Designing an antibody Fv against a bacterial DUF6194 domain-containing protein

The target is a bacterial DUF6194 domain-containing protein: MAVFLRGVYESEESNLHGDSYFFYDPERKFPFATLLTSNAHDQASDLDRPGVFRLNIGVGSDTYHSMFGQQPPFPRDGGIVNTGHDFTALDQIMPHPVYAAMSWVCVLNPGEATLEAVKRLLAEAYELDVKKHAERKARGGS

The starting Fv, numbered sequentially along each chain, is: VH: QVQLQESGPGLVAPSQSLSITCTVSGFLLSIHDMNWVRQPPGKGLEWLGMILLLGLAYYNSALKSRLSISKDNSKSQVFLKMNSLHTDDTARYYCARTDFGAMAYWGQGTTLTVSS VL: DIVLTQSPASLSASVGETVTITCRASGNIKKYLAWYQQKQGKSPQLLVYYASKLADGVPSRFSGSGSGTQYSLKINSLQPEDFGSYYCQHLGNSSATFGGGTKLEIK

Backbone model:
């Protein structure tokens, strides 16, 4: 976790339950990763379990594709993607239950099986956010 | 201090389009989901749609074909567009921020009248 | 789509009485239900979220309960400022809906 916080801005503004939002941008407009500890945003992962959290990571489309194949469409009326994953499983990197179409992935309580891969994914997400920030500034800040 | 303020045209003719802007302060749109809700005169609350923190929007199924919700995190603004207005669309329009699965903060609302 | 049926549609009660408003969901909403108060000419204000959790600043005479498809809001020892309209609301992952409302008048 400490490695993931260097050179980033964190916000806990809405957070009575320990949610964290990670940004390259000091104005905190576009997160590259989030850490959620409750069902406040979605109910896919049953985050009301004590000690359970979901780390969500915005990776590149090629990285997503190498792990899971083609991105699914955005969820329709059900609110979660149909990828066949158990989104309540711990220590397993999965498509994000809502944002997989944007190449977001997730993992609950990363540990021995996933921690090294998670560190690489976080580093990639950070670098992508740096690049997108530079592109937004070049276009006049949209 | 969390603030939300809606602004819109006030009066619009039938068949025209509505654009309403919700301007927020005291929080980041990048980490909060936002909702649009309306209330016809003397009637109850009707949810129109939401926009999630990363920009994915969902709509009331009965109105989906006429609605578009977007935002600009840099300007702290959320936008509601509604096409093909009817007199039944006369209502007070609110934006609201989600906290813990509920709409904890509301704007004051802006009134839209659809009339010839 | 979840439908919320709120009852009663209106009710009158005296200061000091206890009242209960109910909200029935067309399917299991797993306690993702909120209650709002709206006074005449004002925006709605959150009272209760997650079926039973009181929002900041809400007096303890308000309480919510329920699970599954059946939920209620209870107001103990009514005060003059409690009159107005009350709404239940479900917010799911991709949709929301409001109950039809309850108008509370103080005698």
């Amino acid at each position: 976790m400490a490695v993931f916080l260097r050179g980033v801005y964190e916000s806990e503004e809405s957070n009575l339950h320990g949610d964290s939002y990670f940004f390259y941008d000091p104005e905190r407009k576009f997160p590259f990763a989030t850490l959620l500890t409750s069902n406040a945003h979605d109910q896919a992962s049953d985050l009301d379990r004590p000690g359970v959290f979901r780390l969500n990571i915005g990776v590149g489309s090629d990285t997503y594709h190498s792990m899971f194949g083609q991105q699914p469409p955005f969820p329709r009326d059900g609110g979660i993607v149909n990828t066949g994953h158990d989104f309540t499983a711990l220590d397993q990197i999965m498509p994000h239950p809502v944002y997989a179409a944007m190449s977001w992935v997730c993992v609950l309580n990363p540990g021995e099986a996933t921690l090294e891969a998670v560190k690489r994914l976080l580093a990639e997400a950070y670098e992508l956010d740096v690049k997108k920030h530079a592109e937004r500034k070049a276009r006049g800040g949209s | 201090q969390v603030q939300l303020q809606e602004s819109g045209p006030g009066l619009v003719a039938p068949s025209q389009s509505l654009s309403i802007t919700c301007t927020v302060s005291g929080f980041l749109l990048s980490i909060h989901d936002m909702n649009w809700v309306r209330q016809p005169p003397g009637k109850g609350l009707e949810w129109l749609g939401m926009i999630l923190l990363l920009g994915l929007a969902y709509y009331n199924s009965a109105l989906k074909s006429r609605l578009s919700i977007s935002k600009d995190n840099s300007k702290s603004q959320v936008f509601l567009k509604m096409n093909s207005l009817h007199t039944d669309d006369t209502a007070r329009y609110y934006c609201a921020r989600t906290d813990f699965g509920a709409m904890a903060y509301w704007g004051q609302g802006t009134t839209l009248t659809v009339s010839s | 789509d979840i439908v919320l049926t709120q009852s009663p549609a209106s009710l009158s009660a005296s200061v000091g009485e206890t009242v209960t408003i109910t909200c029935r969901a067309s399917g299991n909403i797993k306690k993702y239900l909120a209650w709002y108060q709206q006074k005449q000419g004002k925006s709605p204000q959150l009272l209760v979220y997650y079926a039973s959790k009181l929002a900041d600043g809400v007096p303890s005479r308000f309480s919510g309960s329920g699970s599954g498809t059946q939920y209620s809001l209870k107001i103990n020892s009514l005060q003059p400022e409690d009159f107005g309209s009350y709404y239940c609301q479900h917010l799911g992952n991709s949709s929301a809906t409001f109950g039809g409302g309850t108008k509370l008048e103080i005698k």

Every structure and binding outcome described here is computed rather than measured.

Q: Suppose heavy-chain D99E is introduced into the starting design. What happens to binding?

A: Little change is predicted, so the starting design remains the parent. Asp99 in CDR-H3 has no steady target contact, and the longer glutamate only grazes target Leu16.

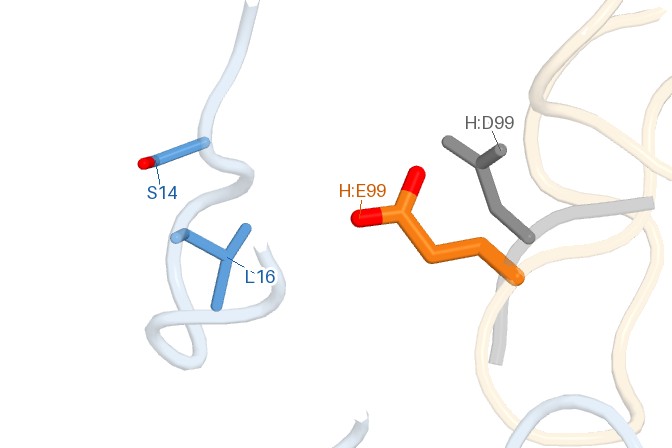
Heavy-chain D99E near target Ser14 and Leu16, with the old side chain gray, the new one orange and target residues blue. Here and below, any dashes link polar atoms that lie close in one sampled model; the text counts only contacts that most of the models share.

Q: Do heavy-chain L54Q and light-chain N93H together improve or worsen binding?

A: They are predicted to worsen it greatly. In the parent, Leu54 in CDR-H2 nestles against target Pro31, Tyr99, Met102 and Trp104, while Asn93 in CDR-L3 hydrogen-bonds to the backbone of target Gln43. The new design cannot be placed reliably. Polar glutamine plausibly suits that hydrophobic patch poorly, though either mutation could be responsible.

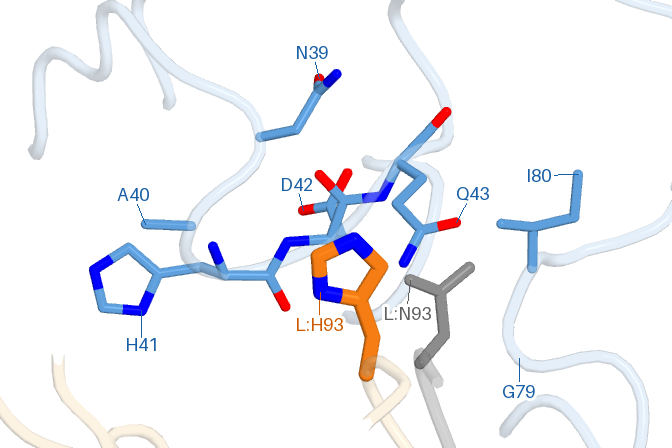
Light-chain N93H, overlaid on the parent's pose, near target Asp42, Gln43 and Gly79.

Q: What impact does light-chain S94T have on binding strength?

A: Predicted strength increases, and this design becomes the parent. Ser94 in CDR-L3 only brushes the target loop around Gly78, whereas threonine rests against Gly78 and hydrogen-bonds to the Gly78 and Gly79 backbone. Its extra methyl may help orient the hydroxyl. Heavy-chain framework Lys64 also gains a salt bridge to target Asp77.

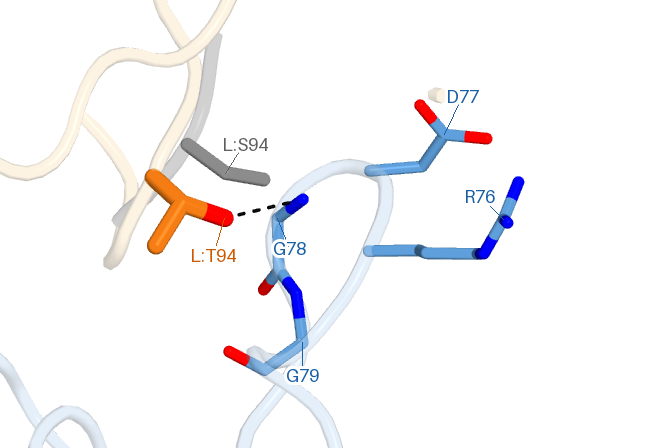
Light-chain S94T beside target Arg76, Asp77, Gly78 and Gly79.

Q: In which direction do light-chain G92Y and S95R shift affinity?

A: Upward, by prediction, and both CDR-L3 mutations are carried forward. The small original residues hardly reach the target. Tyr92 now lies against target Gln43, while Arg95 contacts target Asp77 and hydrogen-bonds to its backbone. Light-chain Asn93 also gains a backbone-to-backbone hydrogen bond with target Gly79. Greater reach probably helps, but neither mutation can be credited alone.

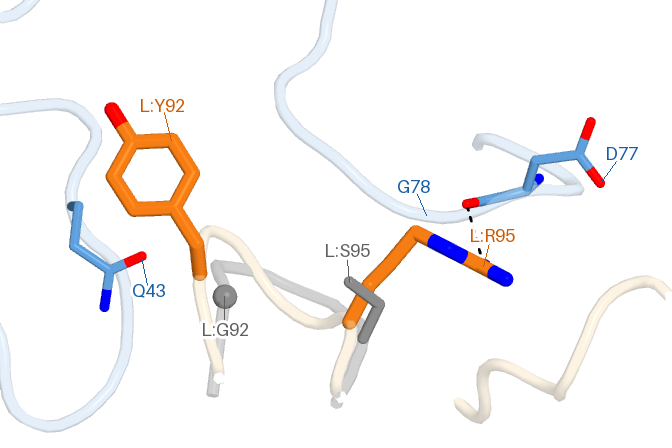
Light-chain G92Y and S95R with target Gln43, Asp77 and Gly78.

Q: Suppose heavy-chain D33G and F100Y are introduced. What happens to binding?

A: It is expected to weaken sharply. Glycine removes the hydrogen bond from Asp33 in CDR-H1 to target His41. In CDR-H3, Phe100 lies along target Asn15, Leu16 and His17, while tyrosine meets His17 and Ala40. Glycine may also loosen its loop, but the two effects cannot be separated.

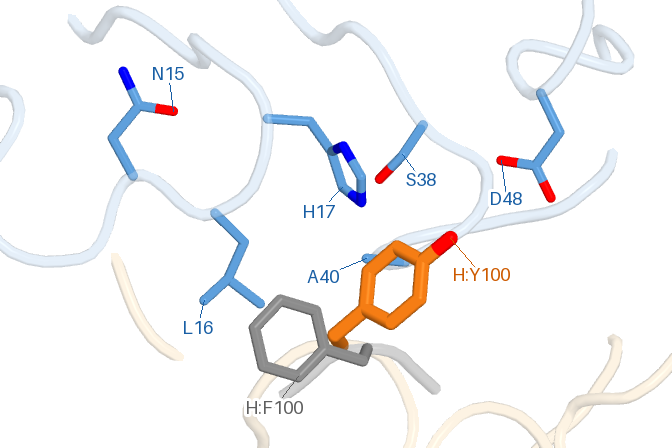
Heavy-chain F100Y near target Asn15, Leu16, His17 and Ala40.

Q: Can you tell whether light-chain Y32E and L91F improve or worsen binding?

A: They worsen predicted binding greatly. Tyr32 in CDR-L1 hydrogen-bonds to target Asn39 and leans on Asn39 and Gln43, but glutamate keeps only the Gln43 contact. CDR-L3 position 91 merely skims Gln43 with either side chain, so losing the tyrosine seems the likelier cause.

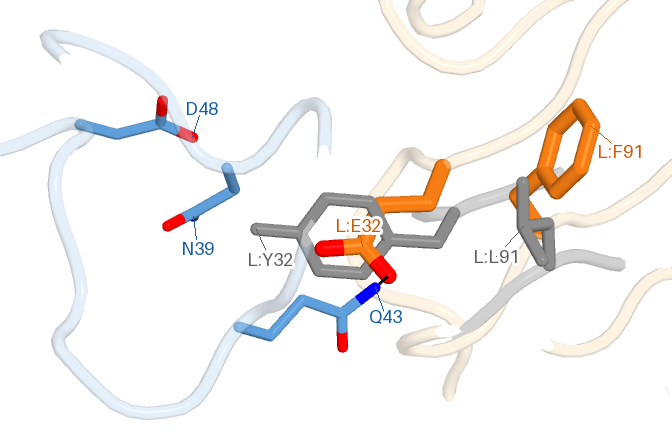
Light-chain Y32E and L91F near target Asn39, Gln43 and Asp48.

Q: How do heavy-chain T98G and F100G affect binding strength?

A: Computed strength falls steeply. Thr98 in CDR-H3 has only a faint contact with target Ala40 to lose, but removing the Phe100 ring gives up packing against target Asn15, Leu16 and His17. Glycine offers no side chain in exchange, and two more glycines may leave the loop too flexible.

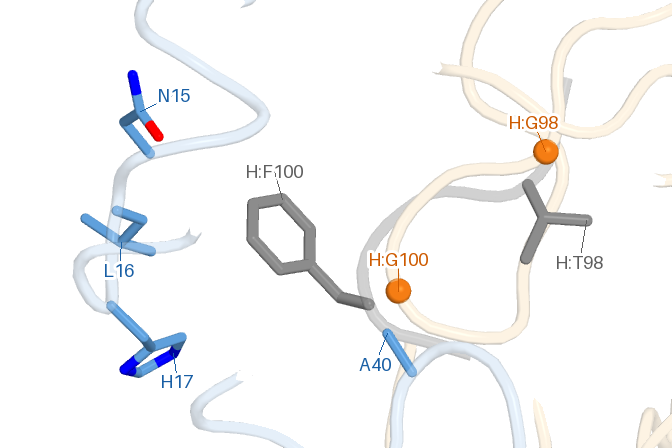
Heavy-chain T98G and F100G near target Asn15, Leu16, His17 and Ala40.

Q: Which way does heavy-chain D33Y shift affinity?

A: Predicted affinity drops a long way. Tyrosine rests against target His41 instead of hydrogen-bonding to it, and heavy-chain Leu53, Leu54 and Tyr58 lose contact with target His41, Pro31 and Pro75, respectively. This suggests that the bulky ring disturbs the seating of neighboring CDR-H2.

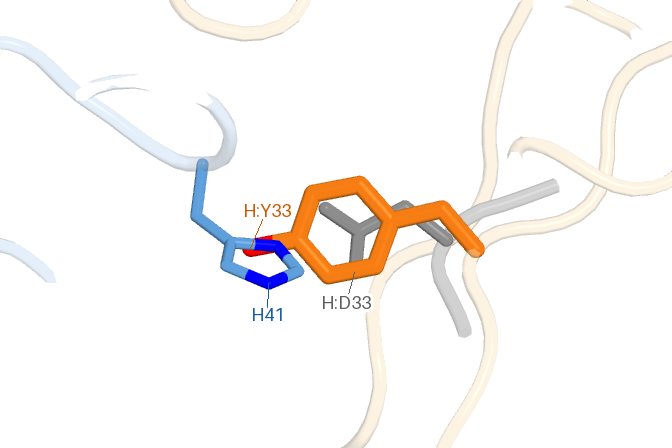
Heavy-chain D33Y beside target His41.

Q: Suppose heavy-chain F100S and G101T are introduced. What happens to binding?

A: It is predicted to improve, and this design becomes the parent. Ser100 trades the ring's packing for a hydrogen bond to target His17, while Thr101 lightly touches target Asn39, Ala40 and Gln43. Small polar residues may suit this largely polar surface, although neither is tested alone. The hydrogen bond from heavy-chain Asp33 to target His41 disappears, so that bond seems dispensable.

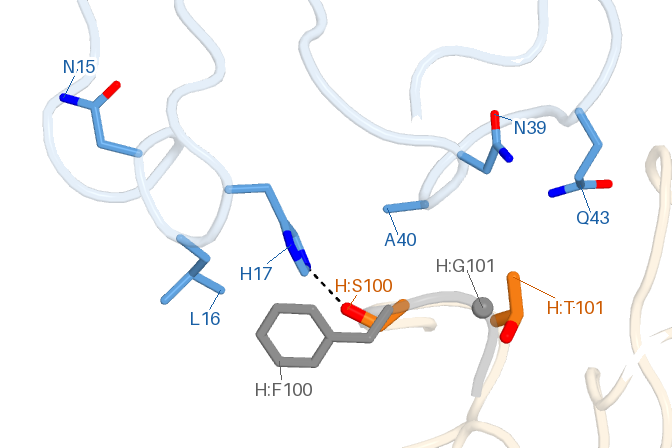
Heavy-chain F100S and G101T near target His17, Asn39, Ala40 and Gln43.

Q: Do heavy-chain I31F and L54F improve or worsen binding?

A: They worsen it severely in the prediction. In the parent, Ile31 in CDR-H1 sits against target Tyr21 and Phe23, and Leu54 occupies the hydrophobic patch around target Trp104. The rings may be too bulky for these sites, but no dependable pose emerges to confirm this.

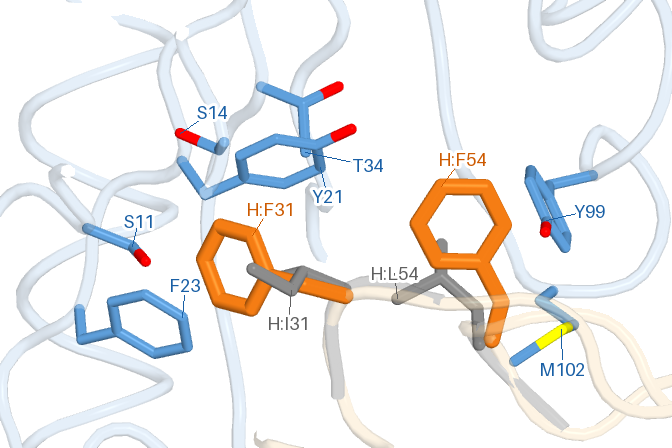
Heavy-chain I31F and L54F, overlaid on the parent's pose, near target Tyr21, Phe23, Tyr99 and Met102.

Q: What is the impact of heavy-chain L54N and light-chain Y92F on binding strength?

A: Modelled strength decreases greatly, and the binder's placement becomes uncertain. Phenylalanine retains the ring that Tyr92 presents to target Gln43, whereas asparagine puts a polar amide where Leu54 meets hydrophobic residues. The heavy-chain mutation is therefore the stronger suspect.

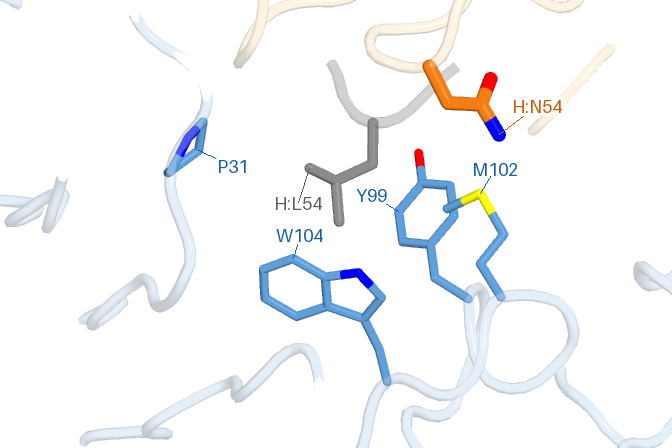
Heavy-chain L54N with target Pro31, Tyr99, Met102 and Trp104.

Q: In which direction does heavy-chain L56D move affinity?

A: Sharply downward, by prediction. Leu56 in CDR-H2 contacts target Phe74, Val98, Tyr99 and Met102, and this mutation alone leaves no reliable bound arrangement. Burying a short, charged side chain among those hydrophobic groups is probably costly.

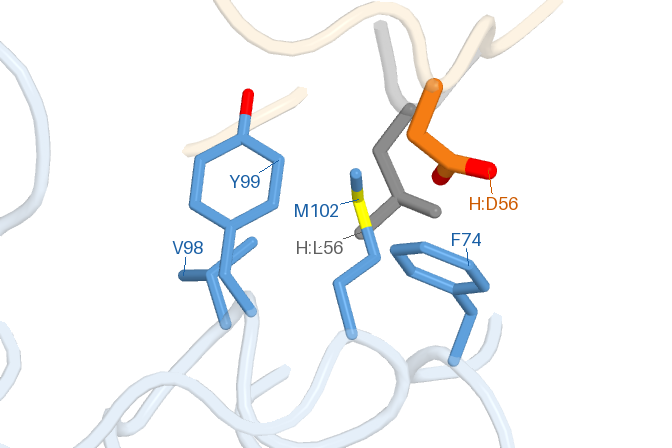
Heavy-chain L56D with target Phe74, Val98, Tyr99 and Met102.

Q: Suppose heavy-chain L54I and L56F are introduced. What happens to binding?

A: It is expected to become much weaker. Ile54 keeps three of leucine's partners but loses target Pro31, and Phe56 retains only target Phe74. The salt bridge from heavy-chain Lys64 to target Asp77 also goes. Both replacements are hydrophobic, so shape appears to matter too.

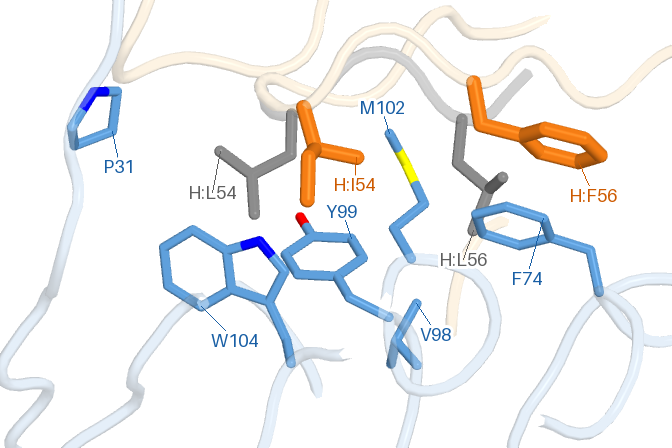
Heavy-chain L54I and L56F among target Pro31, Phe74, Tyr99, Met102 and Trp104.

Q: Can you tell whether heavy-chain I31H and light-chain R95N improve or worsen binding?

A: Predicted binding is far worse. His31 keeps target Tyr21 and Phe23 and adds contacts, including a hydrogen bond to target Ser11. Asn95 loses arginine's hydrogen bond and scarcely reaches target Asp77. That loss, or the cost of burying a more polar residue against aromatic rings, may outweigh the gains.

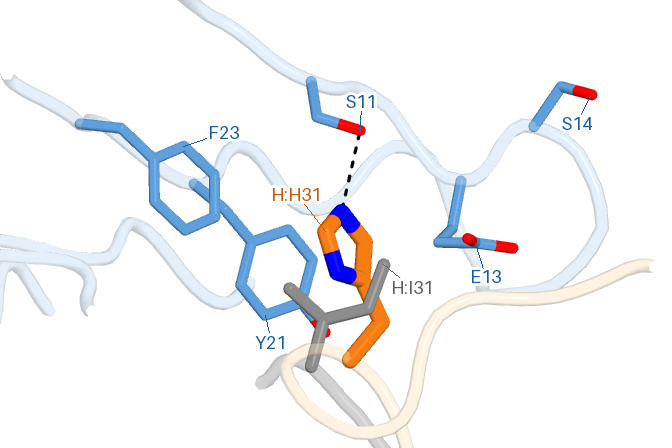
Heavy-chain I31H near target Ser11, Glu13, Tyr21 and Phe23.

Q: How does light-chain Y92Q affect binding strength?

A: Computed strength is about the same, and the parent is kept. Glutamine lies against target Gln43 as tyrosine does, so a ring seems unnecessary here. Heavy-chain Ser100 loses its hydrogen bond to target His17 without an evident net penalty.

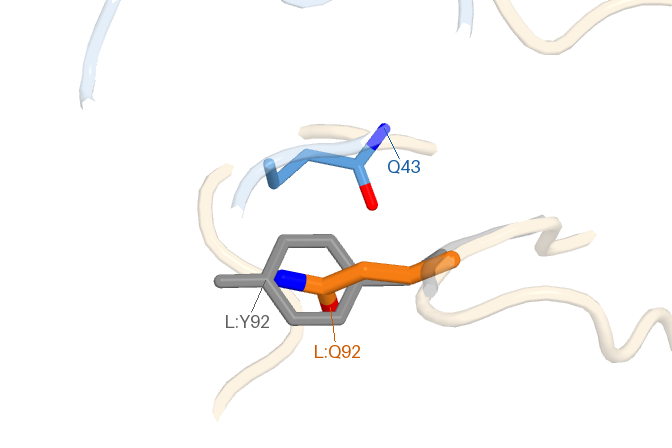
Light-chain Y92Q beside target Gln43.

Q: Which way do heavy-chain L56R and light-chain Y32F shift affinity?

A: Downward; affinity is predicted to drop. Arg56 holds on to target Phe74 but loses Val98, Tyr99 and Met102. Phe32 contacts target Asn39 and Gln43 but lacks the hydroxyl to hydrogen-bond with Asn39. Either loss could contribute.

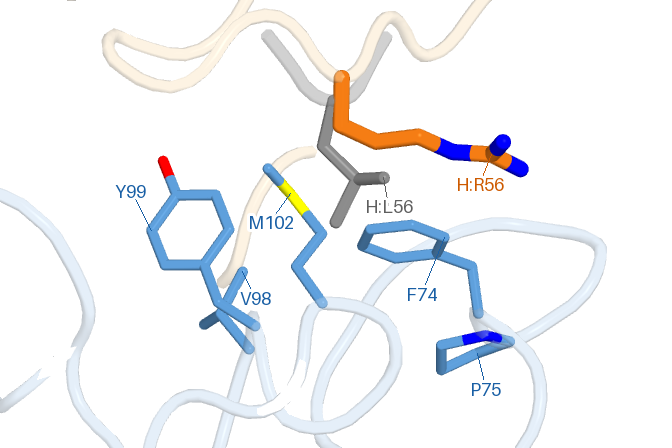
Heavy-chain L56R near target Phe74, Val98, Tyr99 and Met102.

The best design carries light-chain G92Y, S94T and S95R with heavy-chain F100S and G101T. It has a confidently modelled interface and is predicted to bind far better than the starting design.

Its sequence is: VH: QVQLQESGPGLVAPSQSLSITCTVSGFLLSIHDMNWVRQPPGKGLEWLGMILLLGLAYYNSALKSRLSISKDNSKSQVFLKMNSLHTDDTARYYCARTDSTAMAYWGQGTTLTVSS VL: DIVLTQSPASLSASVGETVTITCRASGNIKKYLAWYQQKQGKSPQLLVYYASKLADGVPSRFSGSGSGTQYSLKINSLQPEDFGSYYCQHLYNTRATFGGGTKLEIK

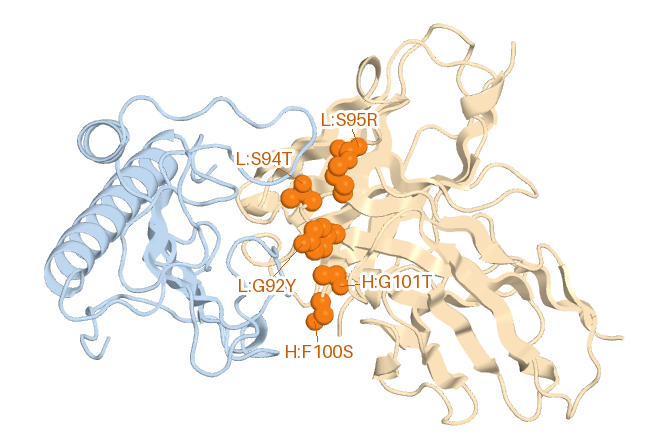
The final complex, with the target pale blue, the binder pale orange and side chains that differ from the start as orange spheres.

The predictions favor leucines at heavy-chain positions 54 and 56, covering the target's hydrophobic patch of Pro31, Phe74, Val98, Tyr99, Met102 and Trp104, with heavy-chain Ile31 against target Tyr21 and Phe23. Around this core they favor hydrogen bonding: light-chain Thr94 and Arg95 to the backbone of the target's Asp77 to Gly79 loop, and light-chain Tyr32 to target Asn39. Light-chain position 92 accepts tyrosine or glutamine against target Gln43, and the small polar pair Ser100 and Thr101 suits CDR-H3.

They argue against charge at heavy-chain position 56 and a bulky ring in place of heavy-chain Asp33. With less certainty, because the mutations come in pairs, they also disfavor polar or differently shaped replacements for the core leucines and isoleucine, added glycines in the heavy-chain loops, and giving up light-chain Tyr32 or Arg95.